# Editing an antibody against bacteriophage protein gp37

The target was bacteriophage protein gp37, from Eubacteriales: MLESINIRPYLAQYHDCIEEVTCGGESGEEARICDYAWILNTMMQCVEYNVSFHFKQTGAKFKRGNRIYQIDRKDQLTQAMKAGIDFRAVEK

The starting binder was an antibody Fv: VH: QVQLQESGPGLVKPSQTLSLSCTVSGGSVSDLEGFWSWIRQYPGKGLEWIGYIILRGFPIYNPSLKSRITISQHTSENQFSLKLNSVTVADTAVYYCARNGDGGIFDRGLAIWGQGTMVTVSS VL: QSVLTQPPSASGSPGQSVTISCTGTSSDDDDYDPVSWYQHHPGKAPKLIISEDNKRASGVPDRFSGSKSGNTASLTVSGLQAEDEAEYYCSSDGPNLRTVFGGGTKLTVL

Modelled complex:
């Protein structure tokens, strides 16, 4: 199980230089599990610092709550798009 | 299985704060995948999304209302709440709490609703 | 600001089909944002009918179908029955984490 990633120190220092944070899972048979909670936590950090966030793909193994889904390669991008959690930074 | 029930005063005076609670049963408000939402409907008009919380209390608010809204998670009571400051007659509405279902990986459709509670703002 | 436009009313006779449109503005709409549809009878809570553009919610009859093309989503109700008389709302989730409801369509069964 992946742990939450804290990128706040980097966002606090470098948010003016960062155009977008992109997240996604690994493809293939040996893909590690991508946890939806960690995707949402990263998105929340980006919103906090007004940095664009893109959920690109689910990867092959995707966890939501207590369920793990096997997602075919052809669906990994379109399923991530259906989550509707992309964020575009508000211009000043 | 998850069930929601709104509670709070039915009458609030102008300029006061409207406070509502939503009690969760058959599940936990701490569920990390829940979009715990507040929606209202003006008399004779359509639905308006107020906001939701995710990830143990991270709020997202309707921009038109965000200066007046607080949505909070109350884990010990298994509730989440809405506070709306500085109300006017325009805030008179039926208020609903709602949650997304579990019908798919990313289903954001609000499958679970409370029955609604009428709040009237009047002197 | 996203805006979802629905016709204010629609009607059909029992057994016929009716399609209700839901159109976003091009400046605020995104082809990948999921659309949901809700049925609302007066005095009751709204009921989810369609999510993820075209996925029927649990217990919803096959005569309800959803589709999306460009910035327009559609709800089709076929084989109209008297109980289908209600208000129908679309919603869009995801543009900057926001949810927007359309203005609603009052469906009358003649």
């Amino acid at each position: 199980m992946l742990e939450s990633i804290n990128i706040r120190p980097y966002l606090a220092q470098y948010h003016d230089c960062i155009e977008e944070v992109t997240c996604g899972g690994e493809s293939g048979e040996e893909a590690r599990i991508c946890d939806y909670a960690w995707i949402l936590n990263t998105m929340m950090q980006c919103v906090e610092y007004n940095v664009s966030f893109h959920f690109k793909q689910t990867g092959a193994k995707f966890k939501r709550g207590n369920r793990i889904y096997q997602i075919d390669r052809k669906d990994q991008l379109t399923q991530a798009m259906k989550a509707g959690i992309d964020f575009r930074a508000v211009e000043k | 299985q998850v069930q929601l029930q709104e509670s709070g005063p039915g009458l609030v005076k102008p300029s006061q704060t409207l406070s509502l609670s939503c009690t969760v049963s058959g599940g936990s408000v701490s569920d990390l995948e829940g979009f715990w939402s507040w929606i209202r409907q003006y008399p004779g008009k359509g639905l308006e999304w107020i906001g939701y919380i995710i990830l143990r209390g991270f709020p997202i608010y309707n921009p038109s209302l965000k200066s007046r809204i607080t949505i909070s998670q109350h884990t010990s009571e298994n509730q989440f709440s809405l506070k709306l400051n500085s109300v006017t007659v325009a805030d008179t509405a039926v208020y609903y709490c709602a949650r997304n279902g579990d019908g798919g990986i990313f289903d954001r459709g609000l499958a679970i609703w409370g029955q609604g509670t009428m709040v009237t703002v009047s002197s | 600001q996203s805006v979802l436009t629905q016709p204010p009313s629609a009607s059909g006779s029992p057994g016929q089909s009716v399609t209700i449109s839901c159109t976003g503005t091009s400046s605020d709409d995104d082809d990948y944002d999921p659309v949901s549809w809700y049925q609302h009878h007066p005095g009751k809570a709204p009921k989810l009918i369609i999510s993820e553009d075209n996925k029927r919610a649990s217990g919803v009859p096959d005569r309800f179908s959803g589709s999306k093309s460009g910035n327009t989503a559609s709800l089709t109700v076929s084989g109209l029955q008297a109980e289908d008389e209600a208000e129908y709302y679309c919603s869009s989730d995801g543009p900057n984490l926001r949810t927007v409801f359309g203005g609603g369509t009052k469906l009358t069964v003649l």

Heavy-chain residues are marked H:, light-chain residues L:, and target residues have no prefix. Numbering runs sequentially along each chain, without an antibody numbering scheme.

The site spanned a helix bearing Y36, L40 and M44, a strand bearing F62 and R64, and the stretch from T78 to V90. The heavy chain covered the first two, while CDR-H3 and the light chain shared the third. All structures and effects on binding here were computed, not measured.

Step 1. H:D102F replaced a CDR-H3 aspartate that only grazed R67. Predicted affinity was about the same. The phenylalanine found no lasting contact, suggesting that this position offered a ring little to rest against. The starting sequence remained the working design.

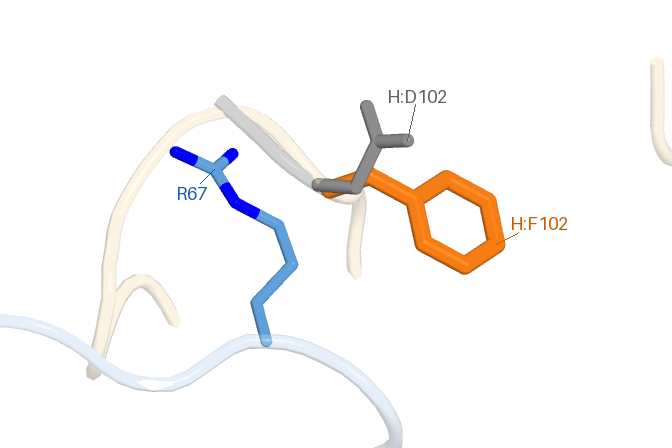
H:D102F near R67, with the old side chain in gray, the new one in orange and the target's residues in blue. In every panel, a dashed line is a polar contact in that particular model; the description keeps to bonds found in a majority of the models.

Step 2. L:Y32A removed a CDR-L1 ring that lay against M81. The variant was predicted to bind about as tightly. Alanine only brushed M81, while H:F58 picked up E48. The ring's contact seemed dispensable, but the swap was not kept.

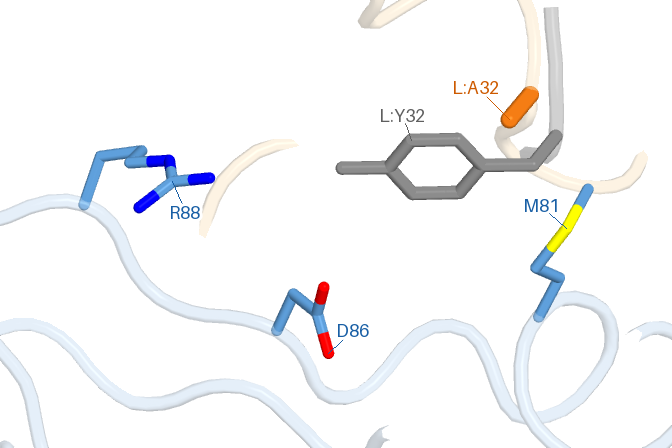
L:Y32A with M81, D86 and R88.

Step 3. In CDR-H2, H:F58V shrank a phenylalanine that rested on M44. Predicted affinity increased, and this became the working design. Valine sat against E48 instead, L:L97 reached F87, and H:I105 lost I71. A compact side chain may have let the antibody settle more comfortably along the helix.

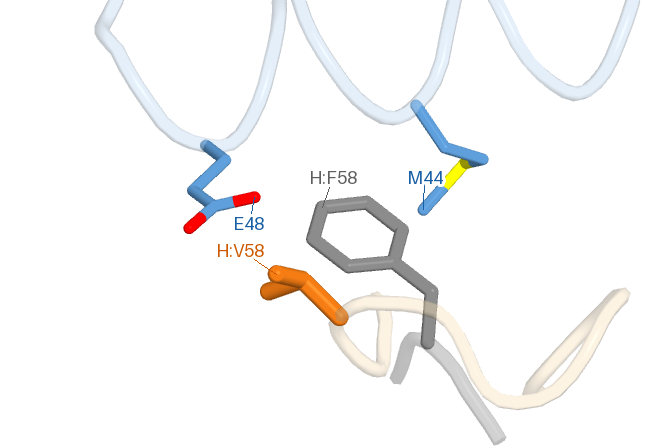
H:F58V with M44 and E48, the old binder laid onto the new pose.

Step 4. L:D93P changed a CDR-L3 aspartate that had no stable partner on the target. The result was predicted to bind more tightly and was carried forward. Proline nestled against G84, with H:R108 now hydrogen bonding to the A83 backbone and L:P34 meeting K82. Glycine leaves its backbone exposed, and a nonpolar ring probably covered it better than a carboxylate could. Proline may also have stiffened the loop.

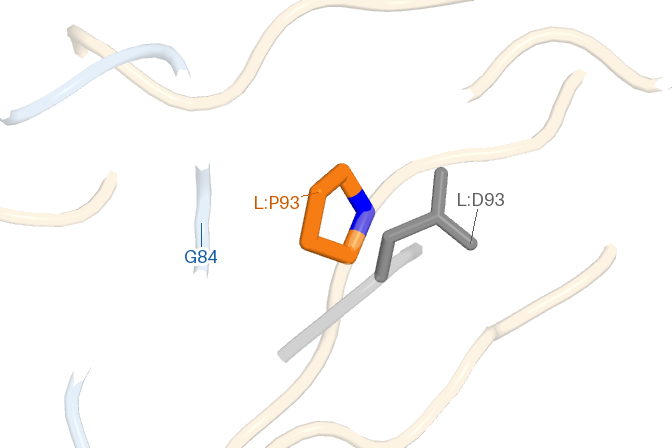
L:D93P beside G84.

Step 5. H:E33D shortened a CDR-H1 glutamate that touched Y36, L40 and R64, hydrogen bonded to the G65 backbone, and lay near the like charge of D35. Predicted affinity held steady. Aspartate gave up the other contacts but stayed against R64 and formed a salt bridge with it, apparently an even trade. Glutamate stayed.

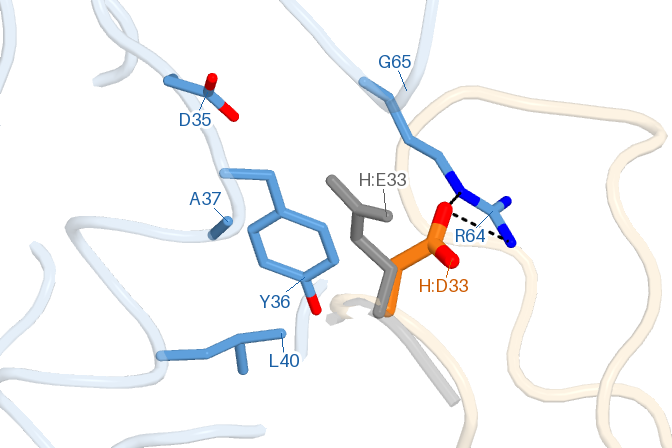
H:E33D with D35, Y36, A37, L40, R64 and G65.

Step 6. H:F35Y added a hydroxyl to a CDR-H1 ring that leaned on L40. Predicted affinity decreased, so the swap was dropped. Tyrosine hydrogen bonded to Y36 but left L40, as did H:E33, and H:L32 came away from A37. Although H:L55 moved onto L40, the new bond probably did not repay the disturbed nonpolar packing.

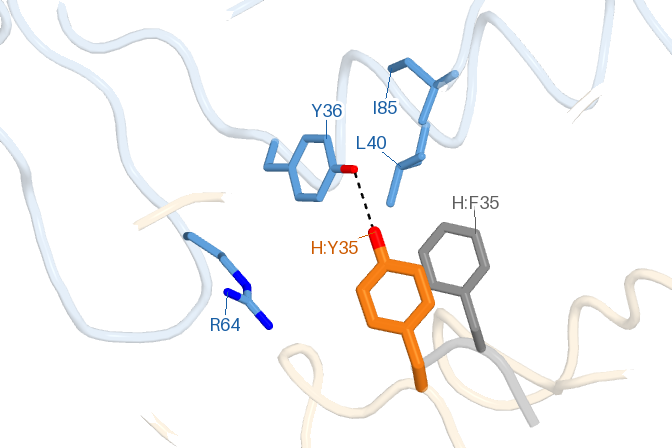
H:F35Y with Y36, L40, R64 and I85.

Step 7. H:G104L put a side chain on a CDR-H3 glycine whose backbone hydrogen bonded to R64. This variant was predicted to bind more weakly and was set aside. The backbone bond survived and H:E33 gained a salt bridge to R64, but leucine added no contact, and H:V58 lost V47 and E48. The bulk may have shifted the antibody, or the loop may have needed glycine's flexibility.

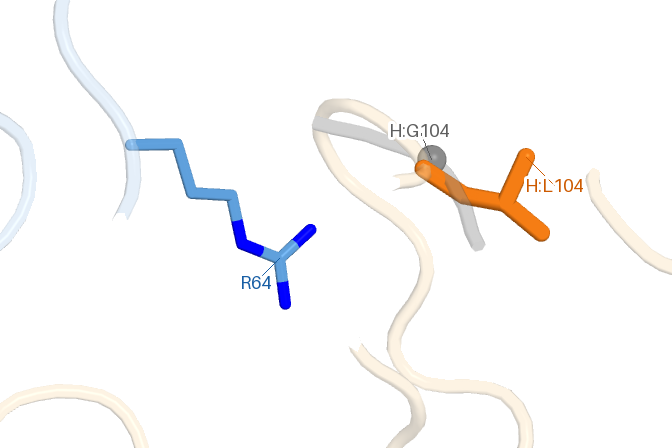
H:G104L beside R64.

Step 8. H:E33Y put an aromatic ring in place of the glutamate that lay among Y36, L40, R64 and G65. Weaker binding was predicted, and glutamate was retained. Tyrosine touched all of these and removed the like charge near D35, yet H:L32, H:F35 and H:V58 lost A37, L40 and E48, respectively. Since aspartate had been tolerated, the position seemed to prefer a modestly sized acid near R64.

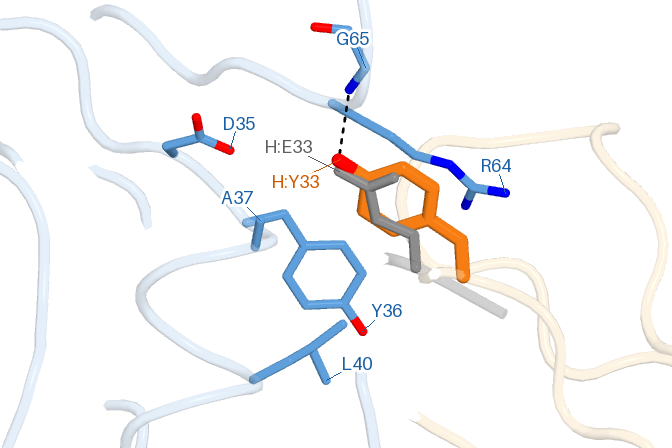
H:E33Y with D35, Y36, A37, L40, R64 and G65.

Step 9. H:D102W replaced the aspartate that now skimmed both R64 and R67. Predicted affinity fell, leaving the working design unchanged. Tryptophan hardly reached R64, while H:F35 lost L40 and H:I60 lost M44. Neither aromatic tried here found a real foothold, and the larger one may have nudged the heavy chain away from the helix.

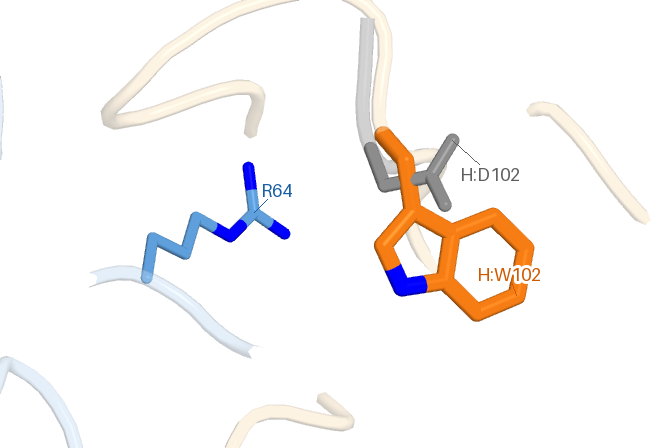
H:D102W near R64.

Step 10. L:P93A exchanged the proline resting on G84 for a smaller, more flexible residue. The variant was predicted to bind more weakly, so proline stayed. Alanine made no lasting contact, H:R108 lost its bond to A83, and L:Y32 left T78. This suggested that the gain in step 4 came from proline's shape or rigidity, beyond simply removing a charge.

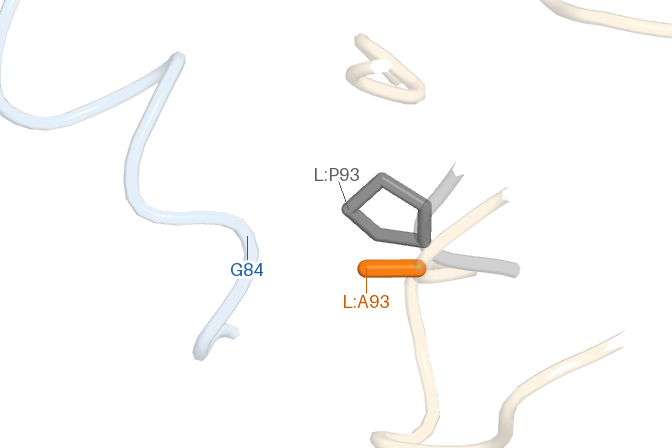
L:P93A beside G84.

Step 11. L:D29S removed the charge from a CDR-L1 residue at the fringe of M81. Predicted binding was essentially unchanged, and the swap was not adopted. Serine had no consistent contact, as might be expected at a position that contributed little.

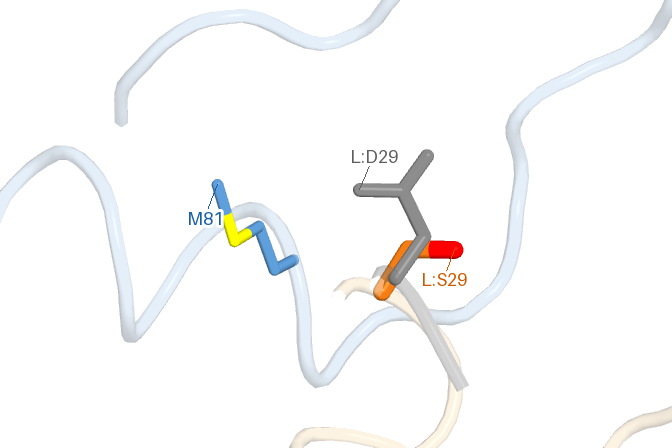
L:D29S near M81.

Step 12. H:I60K introduced a positive charge where a CDR-H2 isoleucine lay against M44. Predicted affinity decreased sharply, and the swap was discarded. The variant could not be placed on the target with confidence, so its contacts were unknown. A plausible cause was the cost of burying a charge in the greasy patch of M43, M44, V47 and F87.

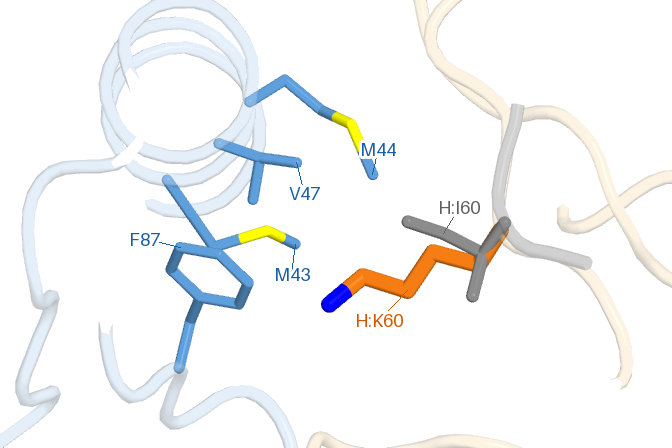
H:I60K with M43, M44, V47 and F87, the variant laid onto the earlier design's pose.

Step 13. L:N96L replaced a CDR-L3 asparagine that touched F87 and R88 and hydrogen bonded to the R88 backbone. The design was predicted to bind much more weakly, and asparagine was kept. Leucine met F87 and V90 but could not supply that bond, and the H:F35, H:V58 and H:R108 contacts with L40, V47 and A83 also went. The similarly sized amide had probably anchored the loop in a way that nonpolar contact could not.

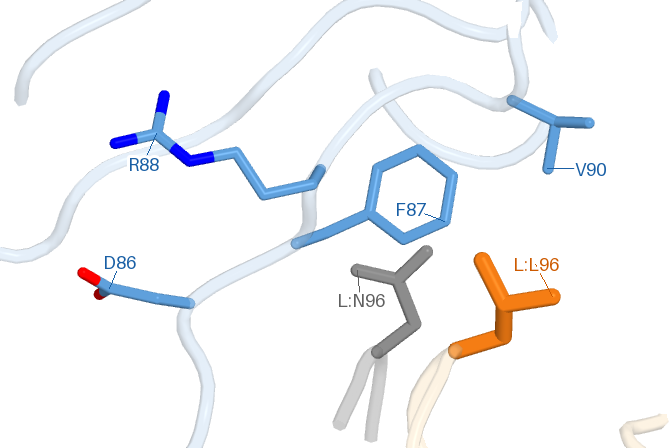
L:N96L with D86, F87, R88 and V90.

Step 14. H:F106T put a small polar residue in place of a CDR-H3 ring surrounded by Y36, F55, T58, F62, Q79 and A83. Predicted affinity increased, making this the working design. Threonine kept Y36, F62 and A83 and hydrogen bonded to both the side chain and backbone of Q79. H:E33 gained a salt bridge to R64 and a bond to the A37 backbone, though H:R108 lost its bond to A83. Despite its aromatic lining, the pocket had a polar side, and threonine's methyl and hydroxyl probably suited that mix.

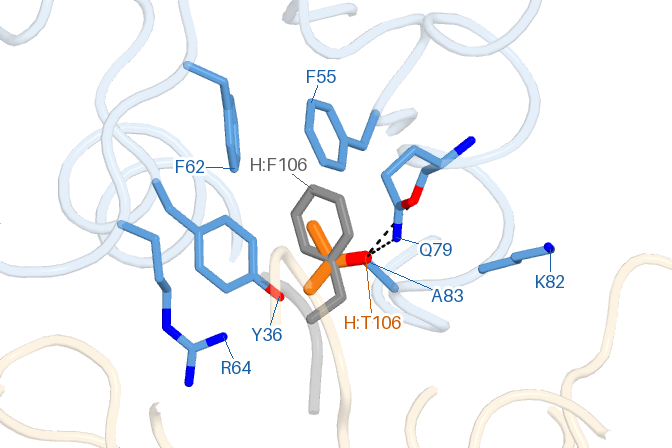
H:F106T with Y36, F55, F62, R64, Q79, K82 and A83.

Step 15. H:I54V trimmed a carbon from a CDR-H2 residue in contact with M44. Predicted affinity showed no real change. Valine still reached M44, so the extra carbon appeared unnecessary. The working design kept isoleucine.

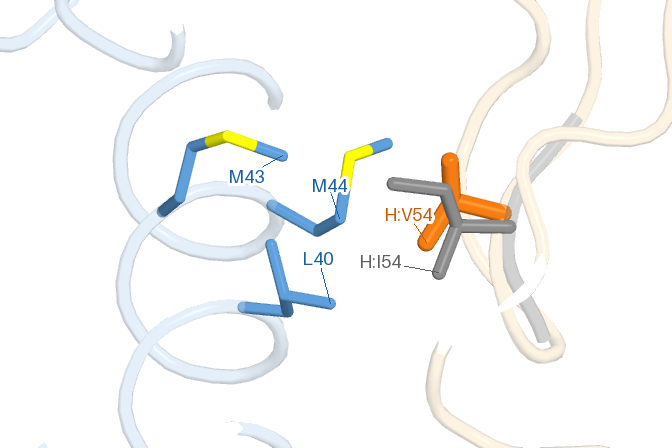
H:I54V with L40, M43 and M44.

Step 16. L:P34V replaced a CDR-L1 proline that sat against K82. Binding was predicted to be about as tight as before, and the swap was left out. Valine preserved the contact, suggesting that a small nonpolar side chain was enough here.

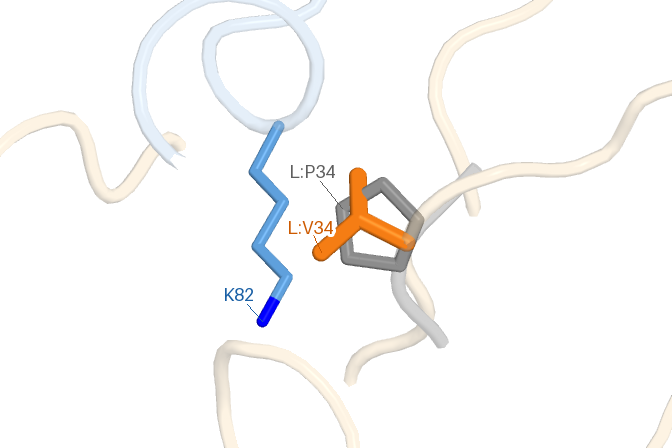
L:P34V beside K82.

The best design was the one from step 14, carrying H:F58V + L:D93P + H:F106T. It had a confidently modelled interface and was predicted to bind far more tightly than the starting antibody.

Its sequence was: VH: QVQLQESGPGLVKPSQTLSLSCTVSGGSVSDLEGFWSWIRQYPGKGLEWIGYIILRGVPIYNPSLKSRITISQHTSENQFSLKLNSVTVADTAVYYCARNGDGGITDRGLAIWGQGTMVTVSS VL: QSVLTQPPSASGSPGQSVTISCTGTSSDDDDYDPVSWYQHHPGKAPKLIISEDNKRASGVPDRFSGSKSGNTASLTVSGLQAEDEAEYYCSSPGPNLRTVFGGGTKLTVL

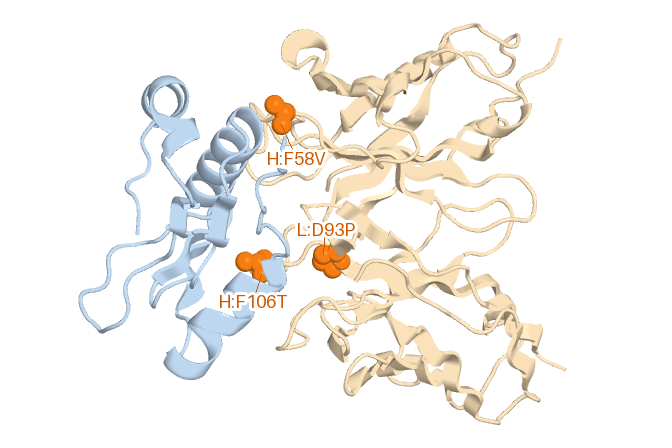
The final complex, with the target in pale blue, the binder in pale orange and the side chains that differ from the start as orange spheres.

What did gp37 want from a binder? Along the helix, the predictions favored nonpolar side chains: phenylalanine at H:35 against L40, isoleucine or valine at H:54 and isoleucine at H:60 against M44, and a compact valine at H:58 by V47 and E48. Around R64, they favored an acid at H:33 and glycine at H:104. The neighbouring H:I105 lay against F62, Y69 and I71 but was never varied.

From Q79 to R88, the predictions favored close fit and hydrogen bonds: threonine at H:106 bonding to Q79, proline at L:93 over G84, and asparagine at L:96 holding the R88 backbone. L:29, L:32 and L:34 tolerated the swaps tried. The changes to avoid most were a positive charge at H:60 and loss of the amide at L:96. Added bulk at H:33, H:35, H:102 or H:104 never improved predicted binding and usually weakened it.